# Mutating an antibody Fv against a carboxymuconolactone decarboxylase-like domain-containing protein

Target sequence: MKTRINYAKASPEAFKAVMALENYVQSSGLEHRFIHLIKLRASIINGCAFCVDMHVKESRHDGLSEQWINLMSVWRESPVYTEQERALLGWVDAVTKIAETGAPDDAFETLRAHFSDEEIVKITVAIGAINTWNRIAVGFRSQHPVEAAAKAA

Starting Fv, with its heavy chain (HC) and light chain (LC) each numbered sequentially: VH: QVQLVESGGGLVQPGGSLRLSCAASGFTFNIYSMSWVRQAPGKGLEWVSAINGYIDFAYYADSVKGRFTISRDNSKNTLYLQMNSLRAEDTAVYYCARAPLSSSFFSGFSVWGQGTLVTVSS VL: QSALTQPASVSGSPGQSITISCTGTSSDFENFKNFSWYQQHPGKAPKLMIYGNNRRPSGVSNRFSGSKSGNTASLTISGLQAGDEADYYCSSFDIIALEWVFGTGTKVEIK

In silico complex, binder last:
């Protein structure tokens, strides 16, 4: 499996535009835990192995537990997520699959119970940002590293 | 123990070339961007170049663009700087620094090596 | 070319508070969103003191605090101590130029 296009080299201007959107997300005031949740869950849904590999490692680095990370693919069946996190996960699912779901009222009202209007806009923009990265990475076949087996320290 | 150790500095004539290396240990290398930052004797810090760990993208200060090439080998936890067409103005201590996580562009340079001196003189 | 300007020096007495400014050259567009601050003692490598405008890495004293307004960042050192005498640099990523920029540097002197 080979990279189709190195998008950052082929169009630095396009890459710069996506970086600017990412810079907004990172400076928006959203808790980093929510950003990790949004990025990891959307990446799982969109089947982006490059993105999942990166966001698992970054979530672990920032102190998210292995259980929290590993159960995200089946979050509805897991008690490890708070009600606030479950509301957010439901919205990530609804907006990522928006052509199928239409962002239904029940997902939105559940989200509104836990977040302000301002926070909901920030969250929704963050979902758009990671979906943009997912489309670029999958579409151009970005390759994650394959690591050699290592002994436990 | 998180550590960065630079090597490869030395005396070189103008127009010459030099390759710097930076060995990283104690952290997951490939999730971080990595950077070179230099400091001429008695002067301030000057960013030189950075390279992402996941996205295949490197970027350079205008003063070195076309002459310097940053690269990394994630299997060896090593960062490199190939410096060509060296000038007297390139004389500096060159620091290897751990830049923000590959998916983030805002958290600063969290770990620094002790630097390696490059002197460009006849 | 992007630039971040700092005062050449700032001085204070032991126990006082001082503030170091760091200002971007463009007032028409906010190129710099996230600032970091570095302390450098003579002959030593820089040390990260503040990132993300106002966050402290583990192990950095709460005497150090940061803030940002527009293209201007500030580092405040409260309760000045002899060990705070060093050079201080701000830095930020210029999203327009796609480059990291370091400020001109400020020498902090304890009198």
């Amino acid at each position: 499996m080979k990279t189709r296009i190195n998008y950052a080299k082929a169009s630095p201007e396009a890459f710069k535009a996506v970086m600017a959107l990412e810079n907004y997300v990172q400076s928006s005031g959203l808790e980093h835990r929510f950003i990790h949740l949004i990025k990891l869950r959307a990446s799982i849904i969109n089947g982006c192995a490059f993105c999942v590999d990166m966001h698992v490692k970054e979530s672990r680095h920032d102190g998210l537990s292995e259980q929290w990370i590993n159960l995200m693919s089946v979050w509805r069946e897991s008690p490890v997520y708070t009600e606030q996190e479950r509301a957010l996960l439901g919205w990530v699912d609804a907006v990522t699959k928006i052509a199928e779901t239409g962002a239904p009222d029940d997902a939105f009202e559940t989200l509104r119970a836990h977040f302000s209007d301002e926070e909901i806009v920030k969250i929704t923009v963050a979902i758009g940002a990671i979906n943009t990265w997912n489309r670029i990475a999958v579409g151009f076949r970005s390759q994650h590293p394959v690591e050699a087996a290592a002994k436990a320290a | 123990q998180v550590q960065l150790v630079e090597s490869g500095g030395g005396l070189v004539q103008p127009g010459g070339s030099l390759r710097l290396s930076c060995a990283a240990s104690g952290f997951t290398f490939n999730i971080y961007s990595m950077s070179w930052v230099r400091q001429a004797p008695g002067k301030g810090l000057e960013w030189v170049s950075a390279i992402n760990g996941y996205i295949d993208f490197a970027y350079y200060a205008d003063s070195v663009k076309g002459r310097f090439t940053i690269s990394r080998d994630n299997s060896k936890n090593t960062l490199y700087l190939q410096m060509n067409s060296l000038r007297a103005e390139d004389t500096a201590v060159y620091y290897c620094a751990r830049a923000p996580l590959s998916s983030s562009f805002f958290s600063g340079f969290s770990v620094w090596g002790q630097g390696t001196l490059v002197t460009v003189s006849s | 070319q992007s630039a971040l300007t700092q005062p050449a020096s700032v001085s204070g007495s032991p126990g006082q508070s001082i503030t170091i400014s760091c200002t971007g050259t463009s007032s028409d567009f906010e190129n710099f969103k996230n600032f970091s601050w570095y302390q450098q003692h003579p002959g030593k490598a820089p040390k990260l003191m503040i990132y993300g405008n106002n966050r402290r890495p583990s192990g950095v004293s709460n005497r150090f605090s940061g803030s940002k307004s527009g293209n201007t960042a500030s580092l405040t050192i409260s309760g000045l101590q002899a060990g705070d005498e060093a050079d201080y640099y701000c830095s930020s990523f210029d999203i327009i130029a796609l480059e990291w920029v370091f400020g001109t540097g400020t020498k902090v002197e304890i009198k």

All structures and binding effects described here are predicted by computation, not measured in a laboratory.

## Trial 1: LC N34→L / LC I95→V

LC N34 in CDR-L1 hydrogen-bonds to target N23, and LC I95 in CDR-L3 rests against target A20. How do leucine and valine compare with the starting design?

Result: The model rates this design more likely to bind, and it becomes the running best. LC L34 lies against target Q26 and S27, while LC V95 meets target M19, A20 and N23. Better nonpolar packing along this helix may outweigh the lost hydrogen bonding, though neither mutation can be credited alone.

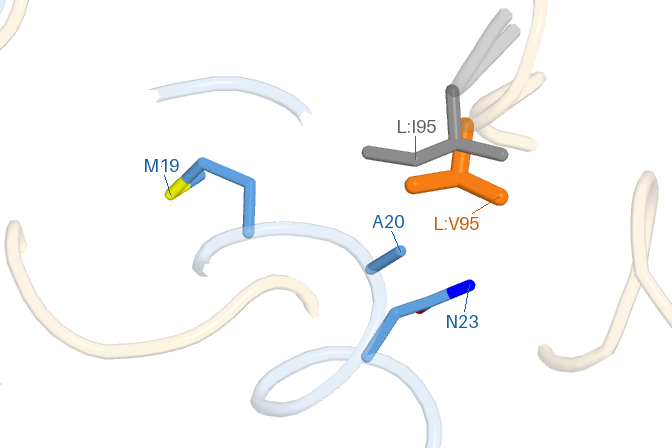
LC I95→V beside target M19, A20 and N23, with the old side chain gray, the new one orange and the target's residues blue. Dashes in these pictures mark polar contacts in a single prediction; only those that persist from model to model count as bonds in the text.

## Trial 2: HC Y54→I / LC K33→N

HC Y54 in CDR-H2 touches target F50, M54 and P145 and hydrogen-bonds to target D53 and K57. LC K33 in CDR-L1 contacts target S27. What follows when both are replaced?

Result: Binding is much less likely, by the model. HC I54 keeps target F50 and M54 but has no hydroxyl for hydrogen bonding, and LC N33 only grazes the target. Either loss could contribute.

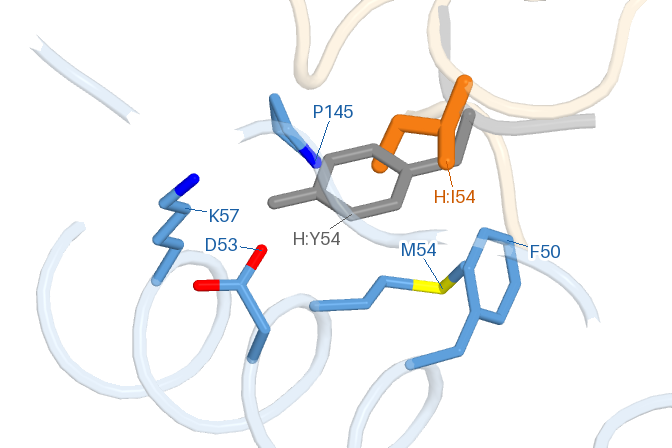
HC Y54→I with target F50, D53, M54, K57 and P145.

## Trial 3: HC I31→A / HC S102→K

HC I31 in CDR-H1 leans on target K57 and H61, and HC S102 in CDR-H3 makes a backbone hydrogen bond with target E58. How do alanine and lysine fare?

Result: The pair is predicted to be less likely to bind. HC A31 hardly reaches target K57, and HC K102 settles against target M54 without pairing with E58. HC Y32 also loses target H61, so a weaker hold on this helix may be responsible.

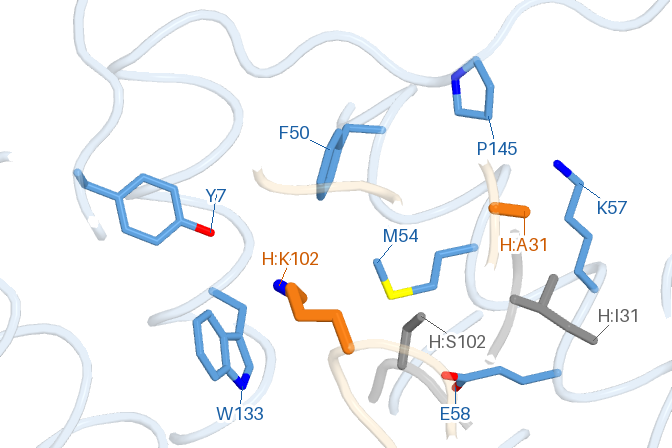
HC S102→K and HC I31→A near target M54, K57 and E58.

## Trial 4: HC Y32→R / LC L34→F

HC Y32 in CDR-H1 both packs and hydrogen-bonds with target H61, while LC L34 touches target Q26 and S27. What do arginine and phenylalanine do here?

Result: The modelled likelihood of binding drops sharply. HC R32 finds no lasting partner, and LC F34 sits at target H32 instead. Contacts of HC I31 with target H61 and LC V95 with target A20 also vanish, suggesting that the Fv shifts.

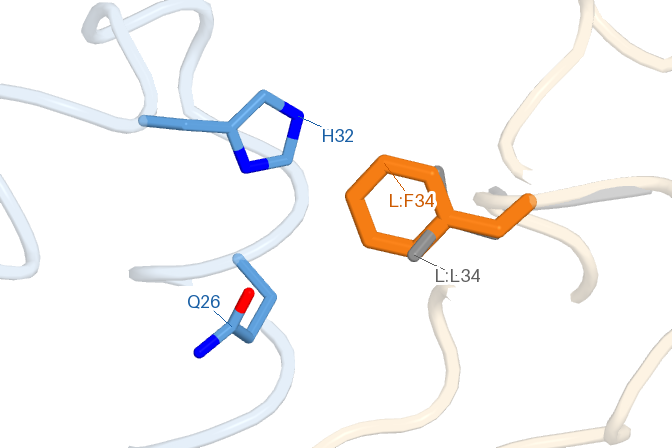
LC L34→F near target Q26 and H32, with the old binder laid onto the new pose.

## Trial 5: HC I55→L

HC I55 in CDR-H2 sits against target F15. Does swapping it for its isomer matter?

Result: By the model, leucine makes binding less likely. It keeps target F15 and adds F50, so the contacts do not explain the decline.

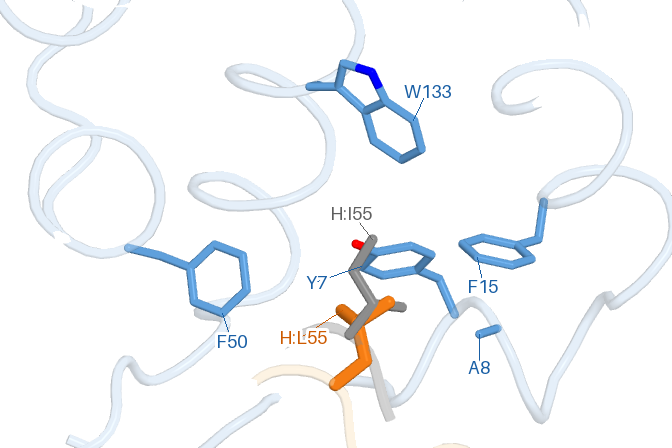
HC I55→L near target F15 and F50.

## Trial 6: HC L101→G

HC L101 in CDR-H3 lies against target E58. What is the effect of removing its side chain?

Result: This variant is less likely to bind, according to the model. HC G101 has no consistent target contact, and HC S103 loses its backbone hydrogen bond with target E58. Glycine probably gives up packing and loosens the loop.

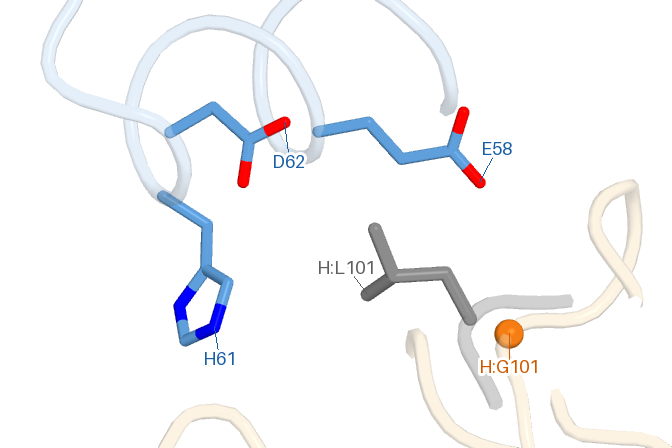
HC L101→G near target E58, H61 and D62.

## Trial 7: HC D56→T

HC D56 in CDR-H2 hydrogen-bonds to target N6 and forms a salt bridge with target K9. How does threonine compare?

Result: The model finds binding less likely. HC T56 makes a backbone hydrogen bond with target N6, but the salt bridge is gone. The negative charge facing that lysine appears to matter.

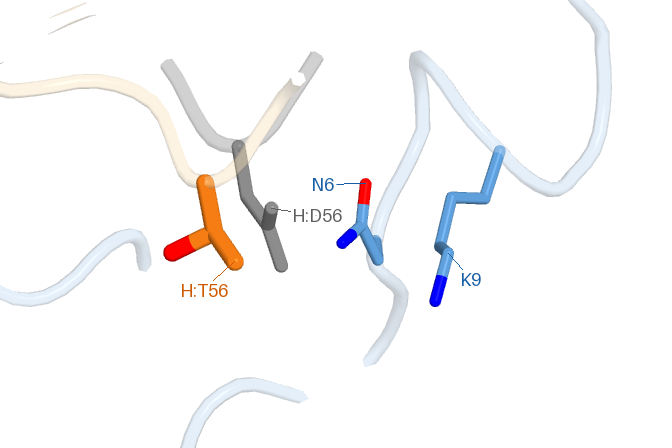
HC D56→T with target N6 and K9.

## Trial 8: HC D56→M / LC V95→L

HC D56 pairs with target N6 and K9, and LC V95 touches target M19, A20 and N23. What happens with longer, nonpolar side chains at both sites?

Result: Together they lower the predicted chance of binding. HC M56 holds no regular contact, and LC L95 retains only target N23. The lost salt bridge echoes trial 7, although leucine may also fit less well than valine.

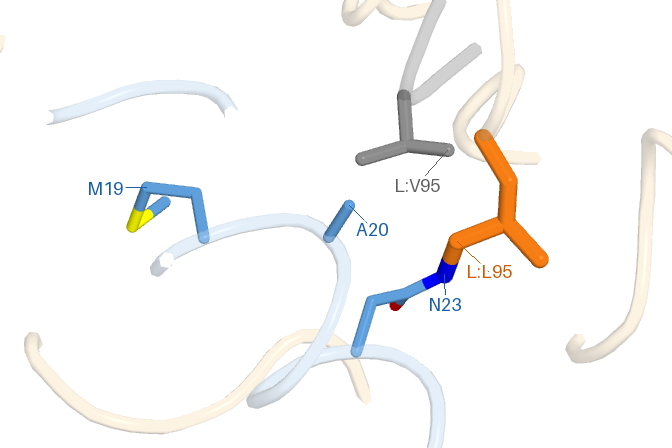
LC V95→L beside target M19, A20 and N23.

## Trial 9: LC L34→F

LC L34 rests on target Q26 and S27. What does phenylalanine do when introduced alone?

Result: Binding becomes less likely in the model. LC F34 touches the same residues, but LC V95 loses target A20, as in trial 4. The bulkier ring may nudge the LC along the helix. The decline is milder than in trial 4, suggesting that HC Y32→R added to the cost there.

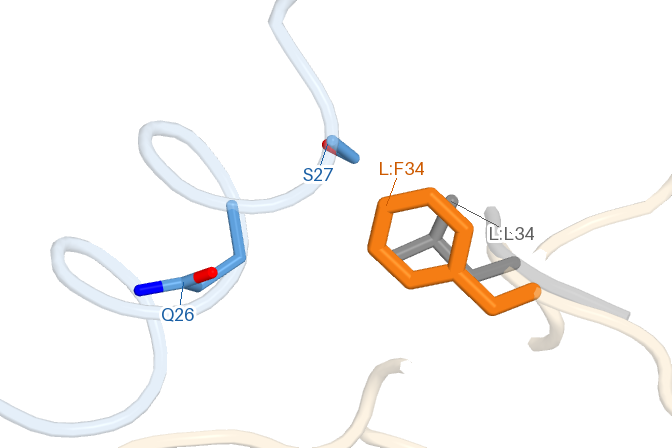
LC L34→F with target Q26 and S27.

## Trial 10: HC P100→Y / HC S103→A

In CDR-H3, HC P100 has no persistent target contact, while HC S103 hydrogen-bonds with target K39 and E58. How do tyrosine and alanine change the picture?

Result: The design is more likely to bind, by the model, and becomes the running best. HC Y100 and L101 now meet target H61, which HC I31 and Y32 release, and HC A103 rests on target M54. HC T28 and I31 gain target E147 and P145, respectively. This new packing plausibly repays the lost hydrogen bonds, but each mutation's share is unknown.

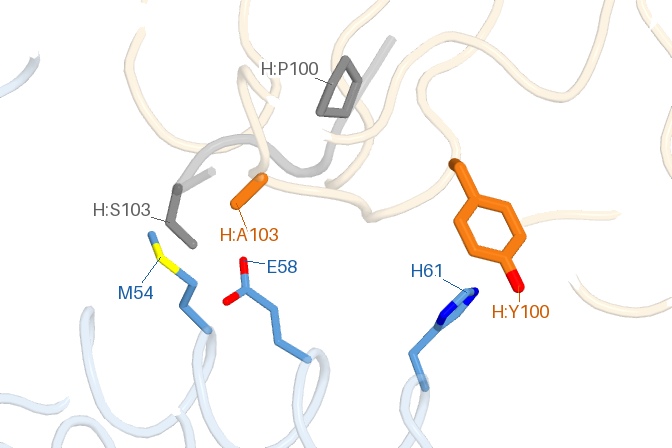
HC S103→A and HC P100→Y near target M54, E58 and H61, with the old binder laid onto the new pose.

## Trial 11: HC F57→L / LC V95→E

HC F57 in CDR-H2 contacts target A8 and F15, and LC V95 now contacts target A20 and N23. How do leucine and glutamate perform?

Result: The model judges this pair far less likely to bind. HC L57 keeps the same partners, while LC E95 hydrogen-bonds to target N23 but leaves A20. A charge beside that nonpolar patch may be costly, as may losing the aromatic ring next to target F15.

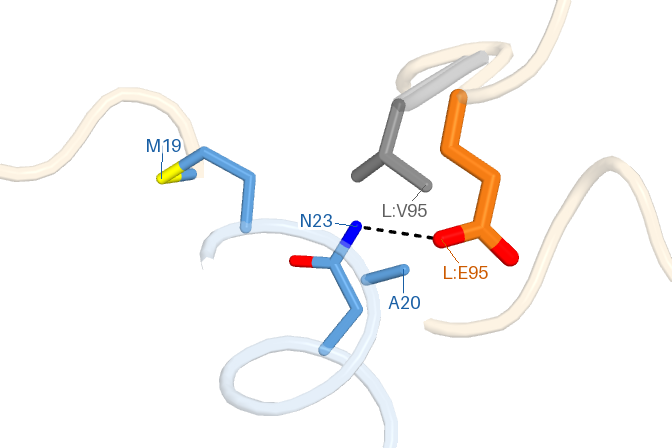
LC V95→E beside target M19, A20 and N23.

## Trial 12: HC G53→M / HC F106→W

HC G53 in CDR-H2 only brushes target P145, whereas HC F106 in CDR-H3 lies across target M19, E22, N23 and Q26. What comes of enlarging both?

Result: Predicted binding is less likely. HC M53 finds no stable partner, and HC W106 moves to target Q26 and H32, leaving the rest of the patch. Tryptophan may be too large for the original site, though replacing glycine could also strain CDR-H2.

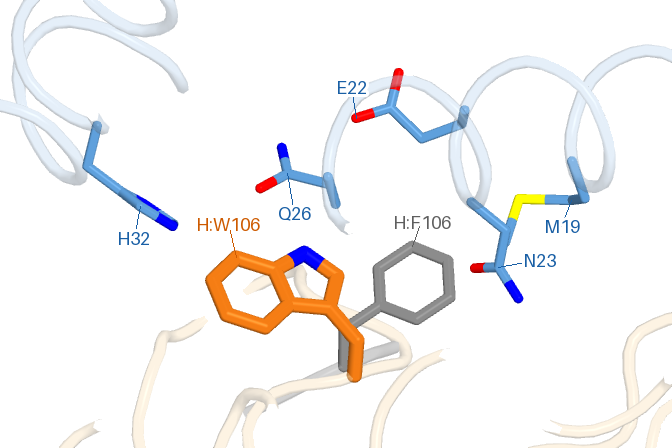
HC F106→W among target M19, E22, N23, Q26 and H32.

## Trial 13: HC L101→Y / LC R55→I

HC L101 now touches target H61. LC R55 in CDR-L2 packs and hydrogen-bonds with target H32 and forms a salt bridge with target D62. What do tyrosine and isoleucine bring?

Result: The combination is less likely to bind, by the model. HC Y101 keeps target H61 and hydrogen-bonds to target H32 and D62, while LC I55 merely rests against target H32. Tyrosine's new bonds may not make up for arginine's charge pairing.

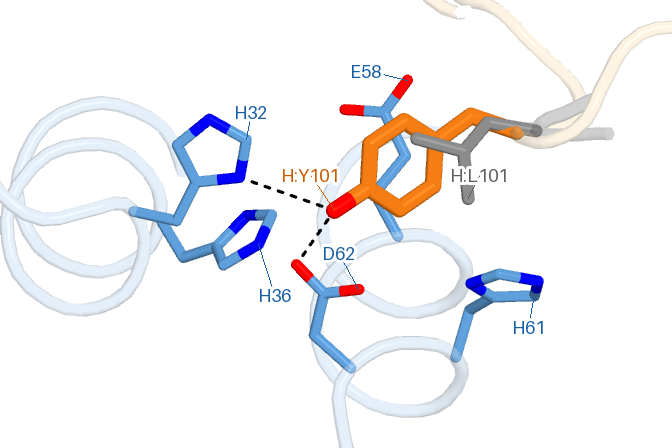
HC L101→Y near target H32, H61 and D62.

## Trial 14: HC F106→L

HC F106 covers target M19, E22, N23 and Q26. How does leucine serve in its place?

Result: The change leaves binding less likely, the model predicts. HC L106 only skims those residues. Taken with trial 12, this suggests that phenylalanine is well sized for this surface.

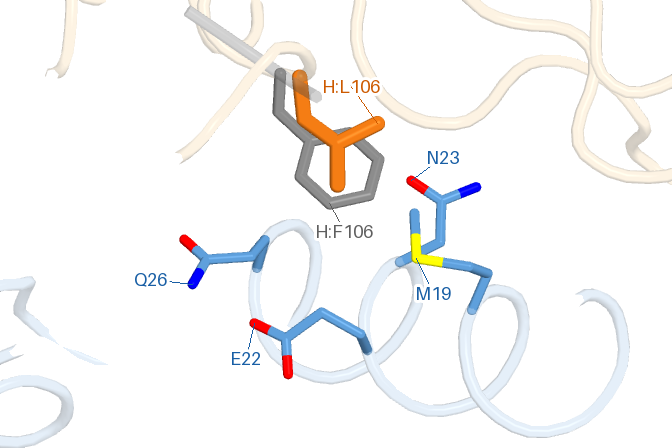
HC F106→L with target M19, E22, N23 and Q26.

## Trial 15: LC L34→P / LC V95→Q

LC L34 meets target Q26 and S27, and LC V95 meets target A20 and N23. What is the effect of proline and glutamine?

Result: The computed chance of binding falls steeply. LC P34 shifts to target N23, LC K33 loses target S27, and LC R55 loses its salt bridge with target D62. LC Q95 keeps valine's partners and adds a hydrogen bond to target N23. Proline may distort CDR-L1, though glutamine's contribution cannot be separated.

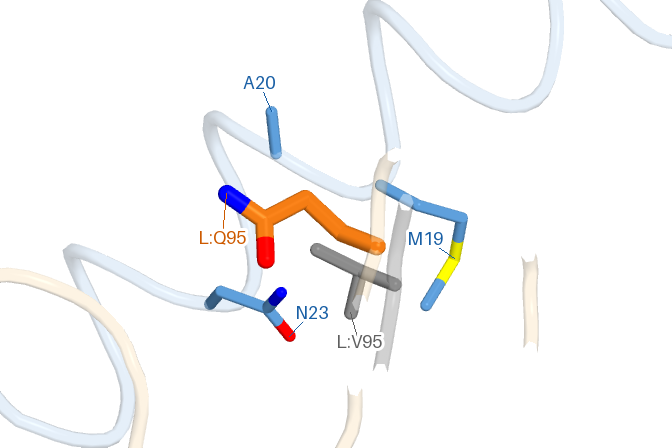
LC V95→Q beside target M19, A20 and N23.

## Trial 16: HC Y54→I

HC Y54 still touches target F50, M54 and P145 and hydrogen-bonds to target D53 and K57. What does isoleucine do by itself?

Result: In the model, this design is less likely to bind. HC I54 retains only target F50, and HC T28 and I31 lose target E147 and K57, respectively. Tyrosine probably suits this mixed site because its ring covers nonpolar surface while its hydroxyl reaches charged residues.

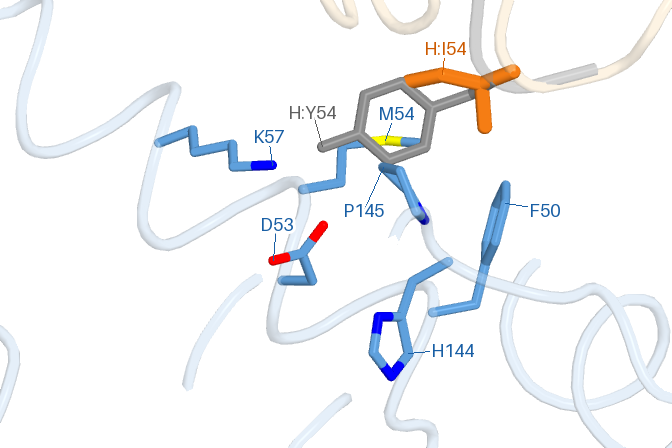
HC Y54→I with target F50, D53, M54, K57, H144 and P145.

## Trial 17: LC I96→S

LC I96 in CDR-L3 makes a backbone hydrogen bond with target K16. How does serine compare?

Result: The model makes this variant more likely to bind, so it becomes the running best. LC S96 keeps the same bond, and the contacts do not explain the gain. A small polar side chain may simply suit a position where isoleucine does no evident packing.

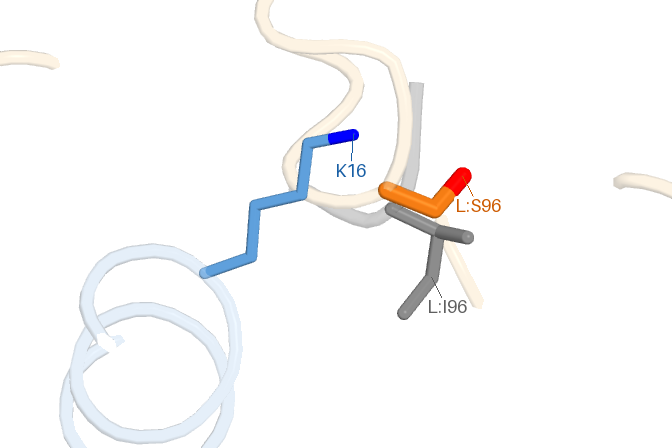
LC I96→S beside target K16.

## The overall best design

The design from trial 17 carries HC P100→Y / HC S103→A / LC N34→L / LC I95→V / LC I96→S. By the model, it is far more likely to bind than the starting Fv, and its interface is predicted with confidence.

Final sequence: VH: QVQLVESGGGLVQPGGSLRLSCAASGFTFNIYSMSWVRQAPGKGLEWVSAINGYIDFAYYADSVKGRFTISRDNSKNTLYLQMNSLRAEDTAVYYCARAYLSASFFSGFSVWGQGTLVTVSS VL: QSALTQPASVSGSPGQSITISCTGTSSDFENFKLFSWYQQHPGKAPKLMIYGNNRRPSGVSNRFSGSKSGNTASLTISGLQAGDEADYYCSSFDVSALEWVFGTGTKVEIK

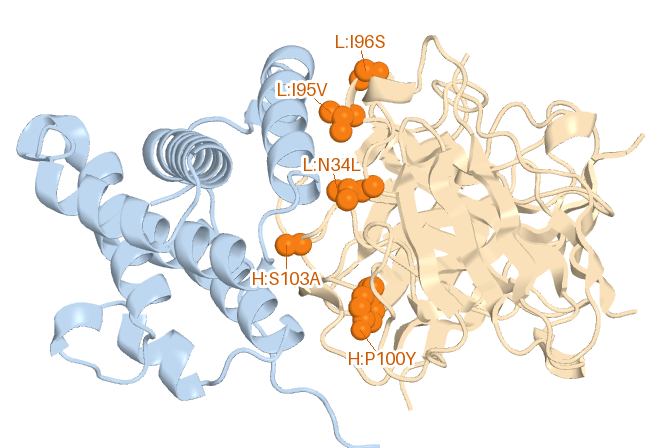
The whole final complex, with the target pale blue, the binder pale orange and the side chains that differ from the start as orange spheres.

## What this target wants from a binder

The predictions favor a CDR-H2 with tyrosine at HC 54, bridging the nonpolar and charged residues around target F50, D53, M54 and K57. They also favor isoleucine at HC 55 against target F15 and aspartate at HC 56 opposite target K9. In CDR-H3, they favor leucine at HC 101 near target H61 and phenylalanine at HC 106 over target M19 and N23. Tyrosine at HC 100 and alanine at HC 103 are favored as a pair, covering target H61 and M54.

On the LC, the predictions favor moderately sized nonpolar residues along the target helix from M19 to S27, namely leucine at 34 and valine at 95, with serine at 96. HC F57 near target F15 and LC R55 opposite target D62 also look worth keeping, although each is replaced only alongside another mutation.

The predictions argue against removing the charge at HC 56, shrinking HC 54, 101 or 106, and placing phenylalanine at LC 34. Proline at LC 34 and long polar residues at LC 95 are suspect too, on evidence from paired mutations. Across these trials, a new hydrogen bond is no guarantee of better predicted binding, and close packing with the salt bridges preserved appears the better guide.